User: The target is a DUF4326 domain-containing protein from Actinomycetes, and the design is a 66-residue minibinder.

Target: MNAPRRIERKRRRGWRMPAGAVYVGRPSEWGNPFRITRSSDWHGLSGSWFLLDDQGTTYHPDEDTQRSARQKATDLYADWVAHPGDHGGDAPTRDRIRQELAGRDLVCWCPRREPCHADVLLDIANSNGPLTLRTGRDAELHFPRLPHGPPGEPV

Starting binder: MKIYAMKDGDEKAVMVQDKDGRSLIAELYIDPEDDREELDVTPNSDMSEEDAEEYKRIALEKLKQL

What is the site like?

Advisor: It is mostly loops. Target Arg9, Arg11, Arg16 and Arg26 supply positive charge, Met17, Tyr23 and Pro27 offer packing surfaces, and the backbone from Met17 to Ala21 is available for hydrogen bonds. All structures and outcomes here are computed predictions, not measurements.

User: Binder Ala5 grazes target Pro27, and Ile25, on strand 3, rests against target Arg9, Met17 and Tyr23. Quick check on A5E with I25Y: gain, loss, or wash?

Advisor: A large predicted loss, with no reliable binding pose. Tyrosine may be too bulky, though neither mutation is tested alone. The starting design remains the parent, which changes only when a variant improves on it.

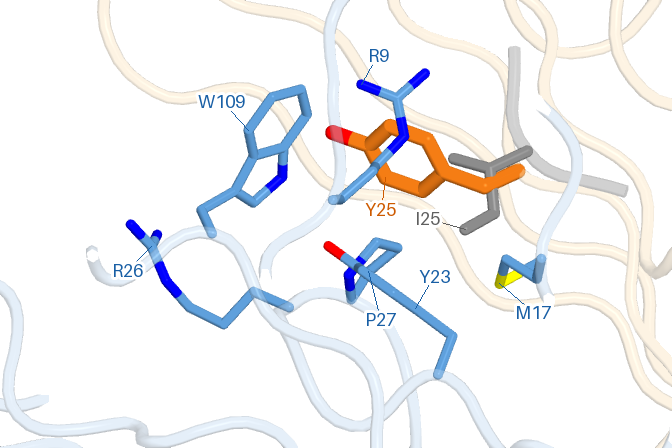
I25Y near target Arg9, Met17 and Tyr23, with the old side chain gray, the new one orange and target residues blue. The close-ups each come from a single predicted structure, whose polar contacts are dashed; the text goes by what most predictions agree on, which may be fewer bonds.

User: In a binder loop, Asn44 hydrogen-bonds to the target backbone at Pro18 and Ala21, and Ser45 at Met17 and Ala19. What's the effect of N44Y with S45L?

Advisor: Negative, by prediction. Tyr44 finds backbone bonds of its own, but Leu45 cannot make serine's side-chain bonds, which may contribute.

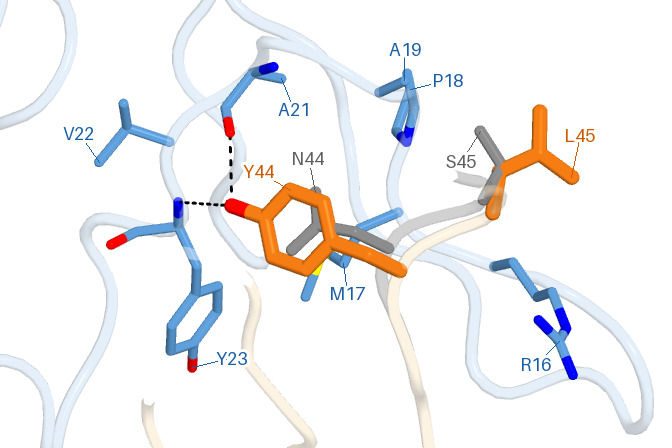
N44Y and S45L beside target Arg16 through Ala19, Ala21 and Tyr23.

User: Binder Ser23 skims target Met17 and Tyr23, Tyr29 meets target Arg11, and Ser45 and Asp46 contact target Ala19. Does the S23Y, Y29D, S45M, D46R variant lose affinity?

Advisor: Yes, predicted affinity falls sharply, and no convincing complex forms. Crowding where the serines were is one possible cause.

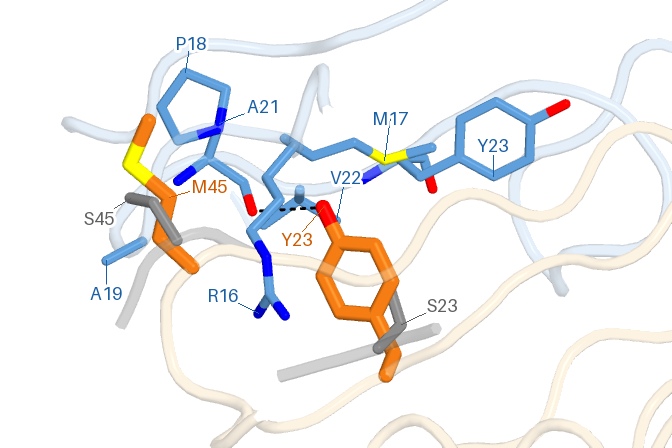
S45M and S23Y near target Arg16, Met17, Ala19 and Tyr23.

User: Binder Ile25 touches target Arg9, Met17 and Tyr23, and Tyr29 touches target Arg11. If I25L and Y29E were the only differences, would binding remain the same?

Advisor: Yes, about the same in the model. Leu25 keeps only target Tyr23, binder Glu29 pairs with target Arg11, and Asp40 shifts its salt bridge from target Arg9 to Arg11. Gains and losses may cancel, and neither mutation is kept.

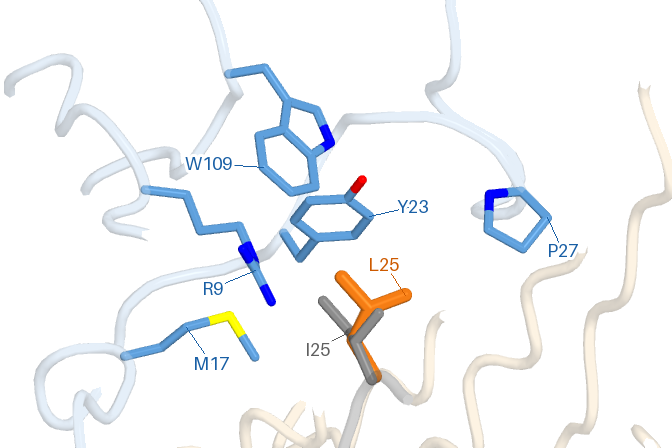
I25L among target Arg9, Met17 and Tyr23.

User: Binder Glu11 has no lasting target contact, while Asp40, on strand 4, pairs with target Arg9 and leans on Arg11. Tell me whether E11S with D40N affects binding.

Advisor: It seems to: predicted binding improves, and both carry forward. Asn40 hydrogen-bonds to target Arg9 and the Arg11 backbone. An amide both donates and accepts hydrogen bonds, which may suit this spot, although E11S could contribute.

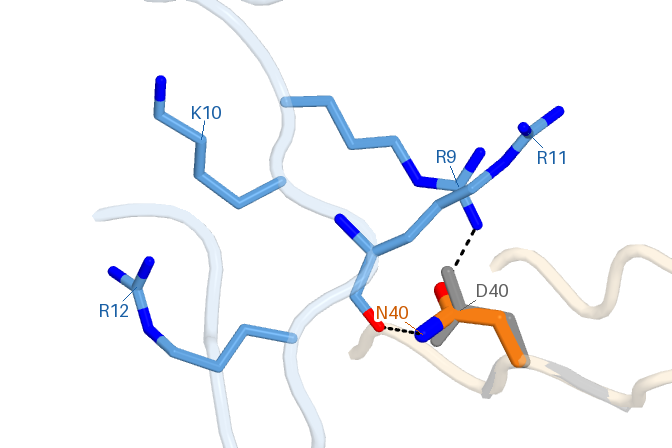
D40N beside target Arg9 and Arg11.

User: Binder Pro43 lies against target Arg16 and shares a backbone bond with target Met17, while binder Met47 brushes Arg16. P43L with M47P: gain, loss, or wash?

Advisor: A large modelled loss, leaving no trustworthy pose. Proline restricts the backbone, so removing one and adding another may distort this segment.

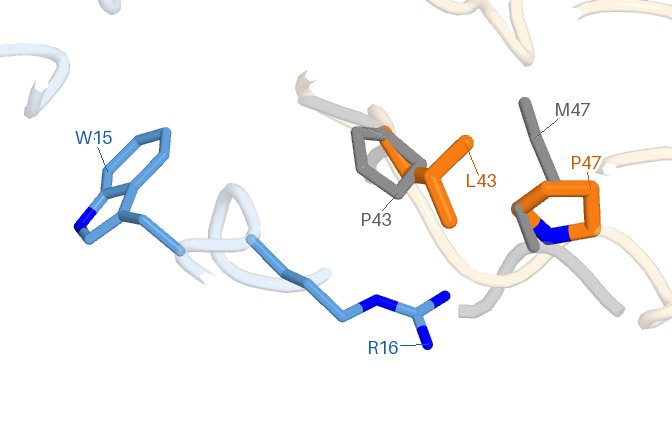
P43L and M47P near target Trp15 and Arg16.

User: Binder Asp8 pairs with target Arg26, and Glu27 with target Arg9 and Arg11. Ile25 meets target Arg9, Met17 and Tyr23, and Pro43 meets target Arg16. What's the effect of D8E, I25L, E27D and P43Y?

Advisor: Positive, as predicted, and all four join the parent. Both acids keep their salt bridges, Leu25 leaves target Met17, and Tyr43 adds a hydrogen bond to target Arg16. Binder Thr42 trades its bond to target Arg9 for one to the Trp15 backbone. The new bonds may help, but no mutation is isolated.

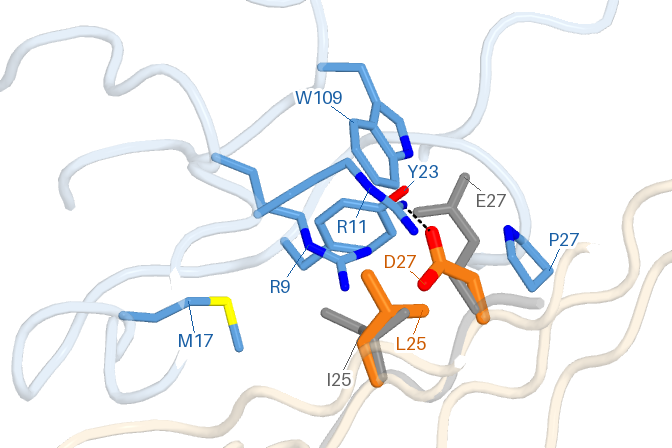
E27D and I25L near target Arg9, Arg11, Tyr23 and Trp109.

User: Binder Asn40 bonds to target Arg9 and Arg11, and Asn44 to target Pro18 and Ala21. Does the N40E, N44V variant lose affinity?

Advisor: Yes, computed affinity drops. Glu40 still touches target Arg11, and Val44 target Met17, but the asparagines' hydrogen bonds vanish. Packing alone apparently cannot replace them.

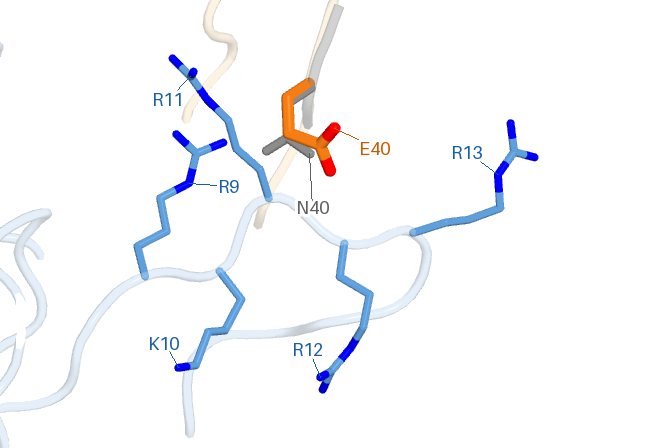
N40E beside target Arg9 and Arg11.

User: Binder Ala5 grazes target Pro27, Glu8 pairs with target Arg26, Leu25 meets target Arg9 and Tyr23, and Asn44 holds the target backbone. With A5Q, E8Q, L25M and N44S, would binding stay the same?

Advisor: No, it is expected to decrease greatly. Gln5 stays marginal, Gln8 hydrogen-bonds to target Arg26, Met25 meets target Met17 and Tyr23, and Ser44 loses the backbone bonds. Giving up those bonds and a salt bridge plausibly explains it.

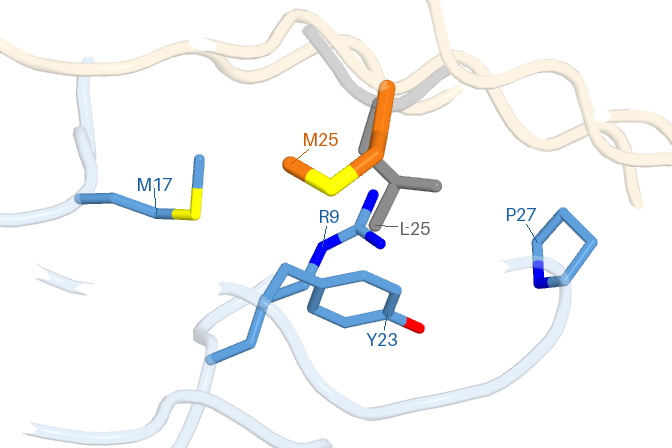
L25M among target Arg9, Met17 and Tyr23.

User: Binder Glu8 pairs with target Arg26, and Tyr43 bonds to target Arg16. Tell me whether E8K with Y43R affects binding.

Advisor: It seems to: modelled binding weakens. Lys8 loses the salt bridge, and Arg43 sits close to target Arg16, suggesting repulsion between positive charges.

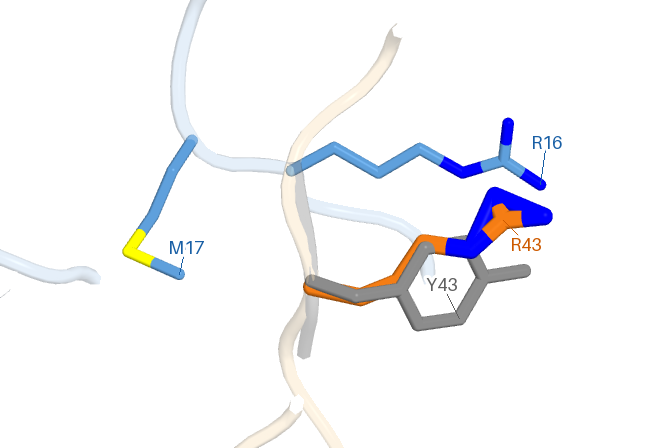
Y43R beside target Arg16 and Met17.

User: Binder Tyr4 covers target Pro27 through Glu29, and Met6 covers target Arg26 and Pro27. Leu25 meets target Arg9 and Tyr23, and Asp27 pairs with target Arg9 and Arg11. Y4R, M6Y, L25F and D27Q: gain, loss, or wash?

Advisor: A heavy predicted loss. Arg4, Tyr6 and Phe25 retain their packing partners, but Gln27 loses its salt bridges. The missing charge is a likely contributor, perhaps alongside added bulk.

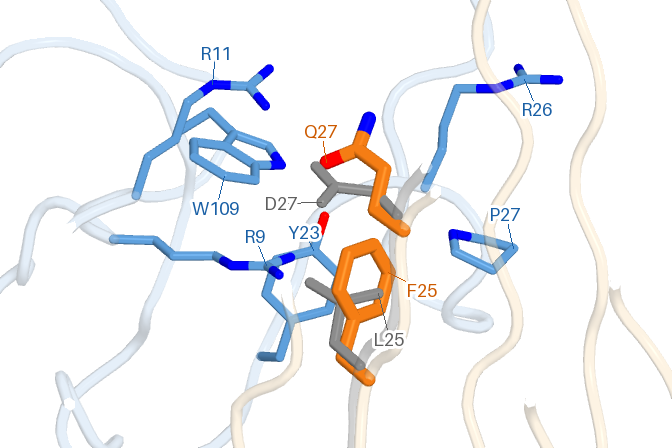
L25F and D27Q near target Arg9, Arg11, Tyr23 and Trp109.

User: Binder Ala5, on strand 1, only brushes target Pro27. What does A5S do?

Advisor: Neutral, in the prediction. Ser5 is just as peripheral, which probably explains it, and the parent keeps alanine.

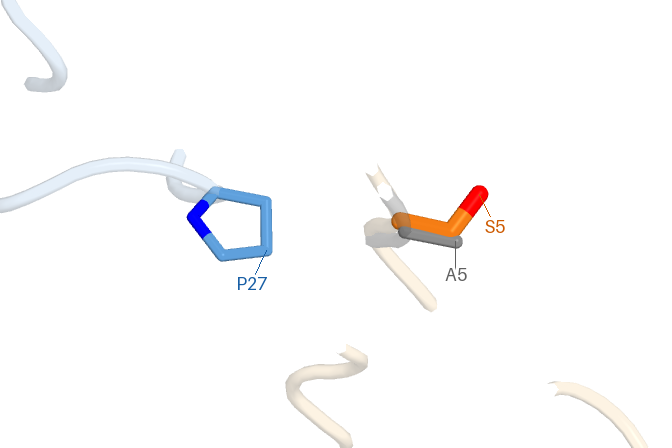
A5S near target Pro27.

User: Binder Asp27 pairs with target Arg9 and Arg11, and Tyr43 bonds to target Arg16. Does the D27I, Y43L variant lose affinity?

Advisor: Yes, much of the predicted affinity is lost. Ile27 touches only target Trp109, and Leu43 keeps only the backbone bond to target Met17. These aliphatic side chains seem poor partners for the arginines.

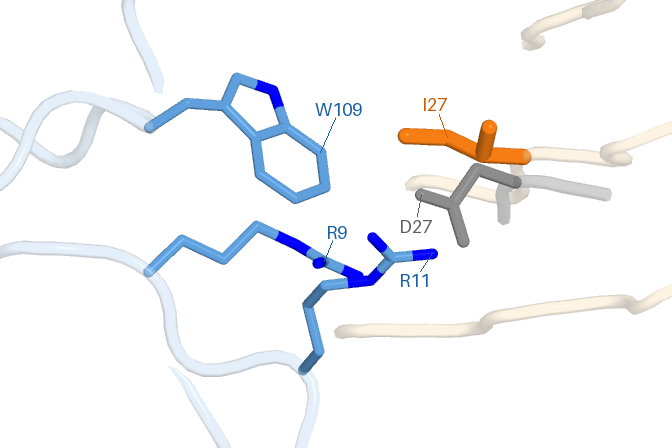
D27I among target Arg9, Arg11 and Trp109.

User: Binder Tyr4 covers target Pro27 through Glu29, Ser23 skims target Met17 and Tyr23, and Ser45 and Asp46 contact target Ala19. Would binding be unchanged with Y4K, S23F, S45Y and D46I?

Advisor: No, it is predicted to fall steeply. Phe23 and Tyr45 add packing and Ile46 retains target Ala19, but Lys4 keeps only target Pro27. Position 45 loses its Ala19 bond, and binder Asn40 loses its hydrogen bonds too, so the rings may displace the binder.

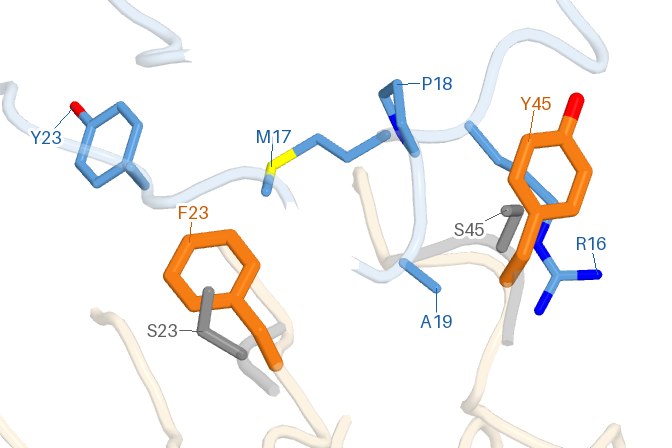
S45Y and S23F near target Arg16, Met17, Pro18 and Tyr23.

User: Binder Glu8 pairs with target Arg26, and Tyr43 bonds to target Arg16. Tell me whether E8D with Y43F matters.

Advisor: It doesn't appear to in the model, so the parent stays. Asp8 keeps the salt bridge, and Phe43 lies against target Arg16 without the hydrogen bond, suggesting the hydroxyl is dispensable.

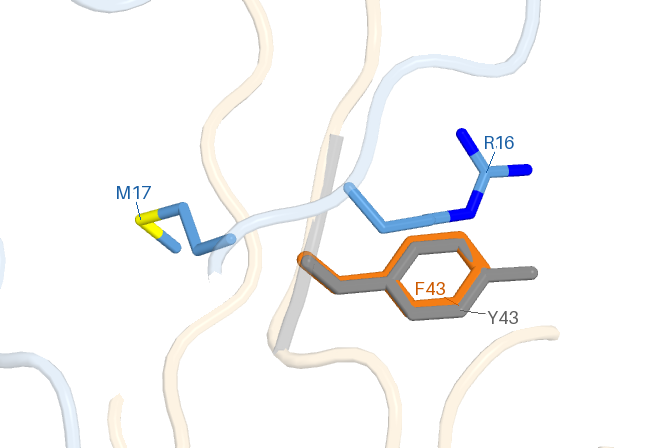
Y43F beside target Arg16 and Met17.

User: Binder Tyr4, on strand 1, rests on target Pro27, Ser28 and Glu29. Y4M: gain, loss, or wash?

Advisor: A predicted gain, and it is kept. Met4 covers target Pro27 and Ser28, binder Lys2 now pairs with target Glu29, and Leu25 reaches target Met17, although Asp27 loses target Arg11 and Trp109. Flexible methionine may let the sheet settle better.

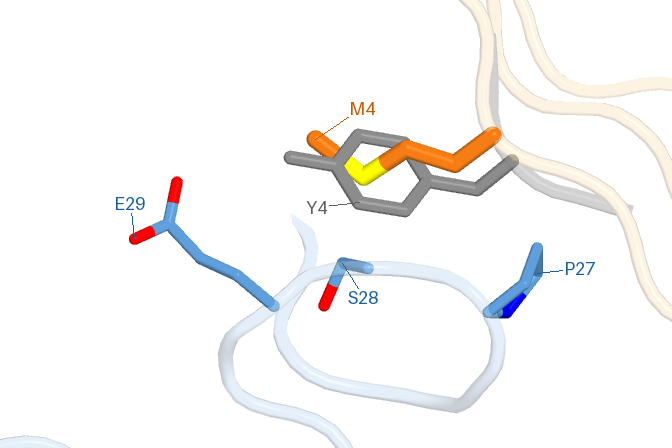
Y4M beside target Pro27, Ser28 and Glu29.

User: Binder Asp46, in the loop, touches target Ala19. What's the effect of D46T?

Advisor: Strongly negative, by prediction. Thr46 still touches target Ala19, so local contacts don't explain it. Binder Asp27 regains target Arg11, but Asn40 loses its hydrogen bonds and Leu25 leaves target Met17, hinting at a wider shift.

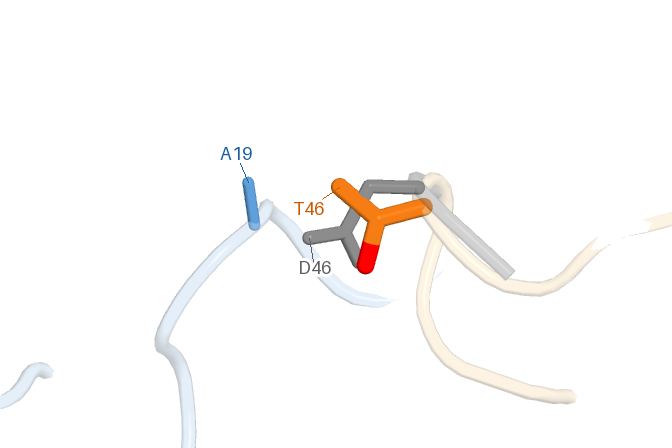
D46T beside target Ala19.

User: Which design is best overall?

Advisor: The one carrying Y4M, D8E, E11S, I25L, E27D, D40N and P43Y, predicted to bind far better than the start.

Final binder: MKIMAMKEGDSKAVMVQDKDGRSLLADLYIDPEDDREELNVTYNSDMSEEDAEEYKRIALEKLKQL

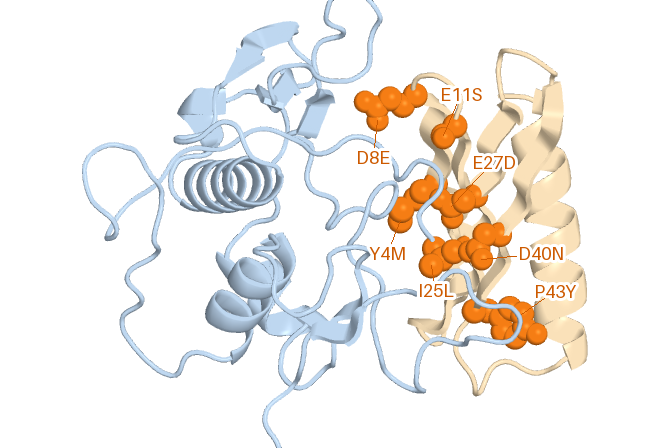
The final complex, with the target pale blue, the binder pale orange and side chains differing from the start as orange spheres.

User: What does this target want from a binder?

Advisor: The predictions favor acids at binder positions 8 and 27, facing target Arg26 and Arg9, with either acid length tolerated. They favor methionines at 4 and 6 over target Pro27, leucine or isoleucine at 25 against target Tyr23, and an aromatic ring at 43 beside target Arg16. Binder Asn40, Thr42, Asn44 and Ser45 supply hydrogen bonds to the target backbone, and Asp46 is strongly preferred over threonine.

The predictions disfavor positive charges facing the arginines, neutral residues at 27, rings at 23 or 25, and trading the loop's hydrogen bonds for bulk. Most of these preferences are inferred from combined mutations; those at positions 4 and 46 rest on single ones.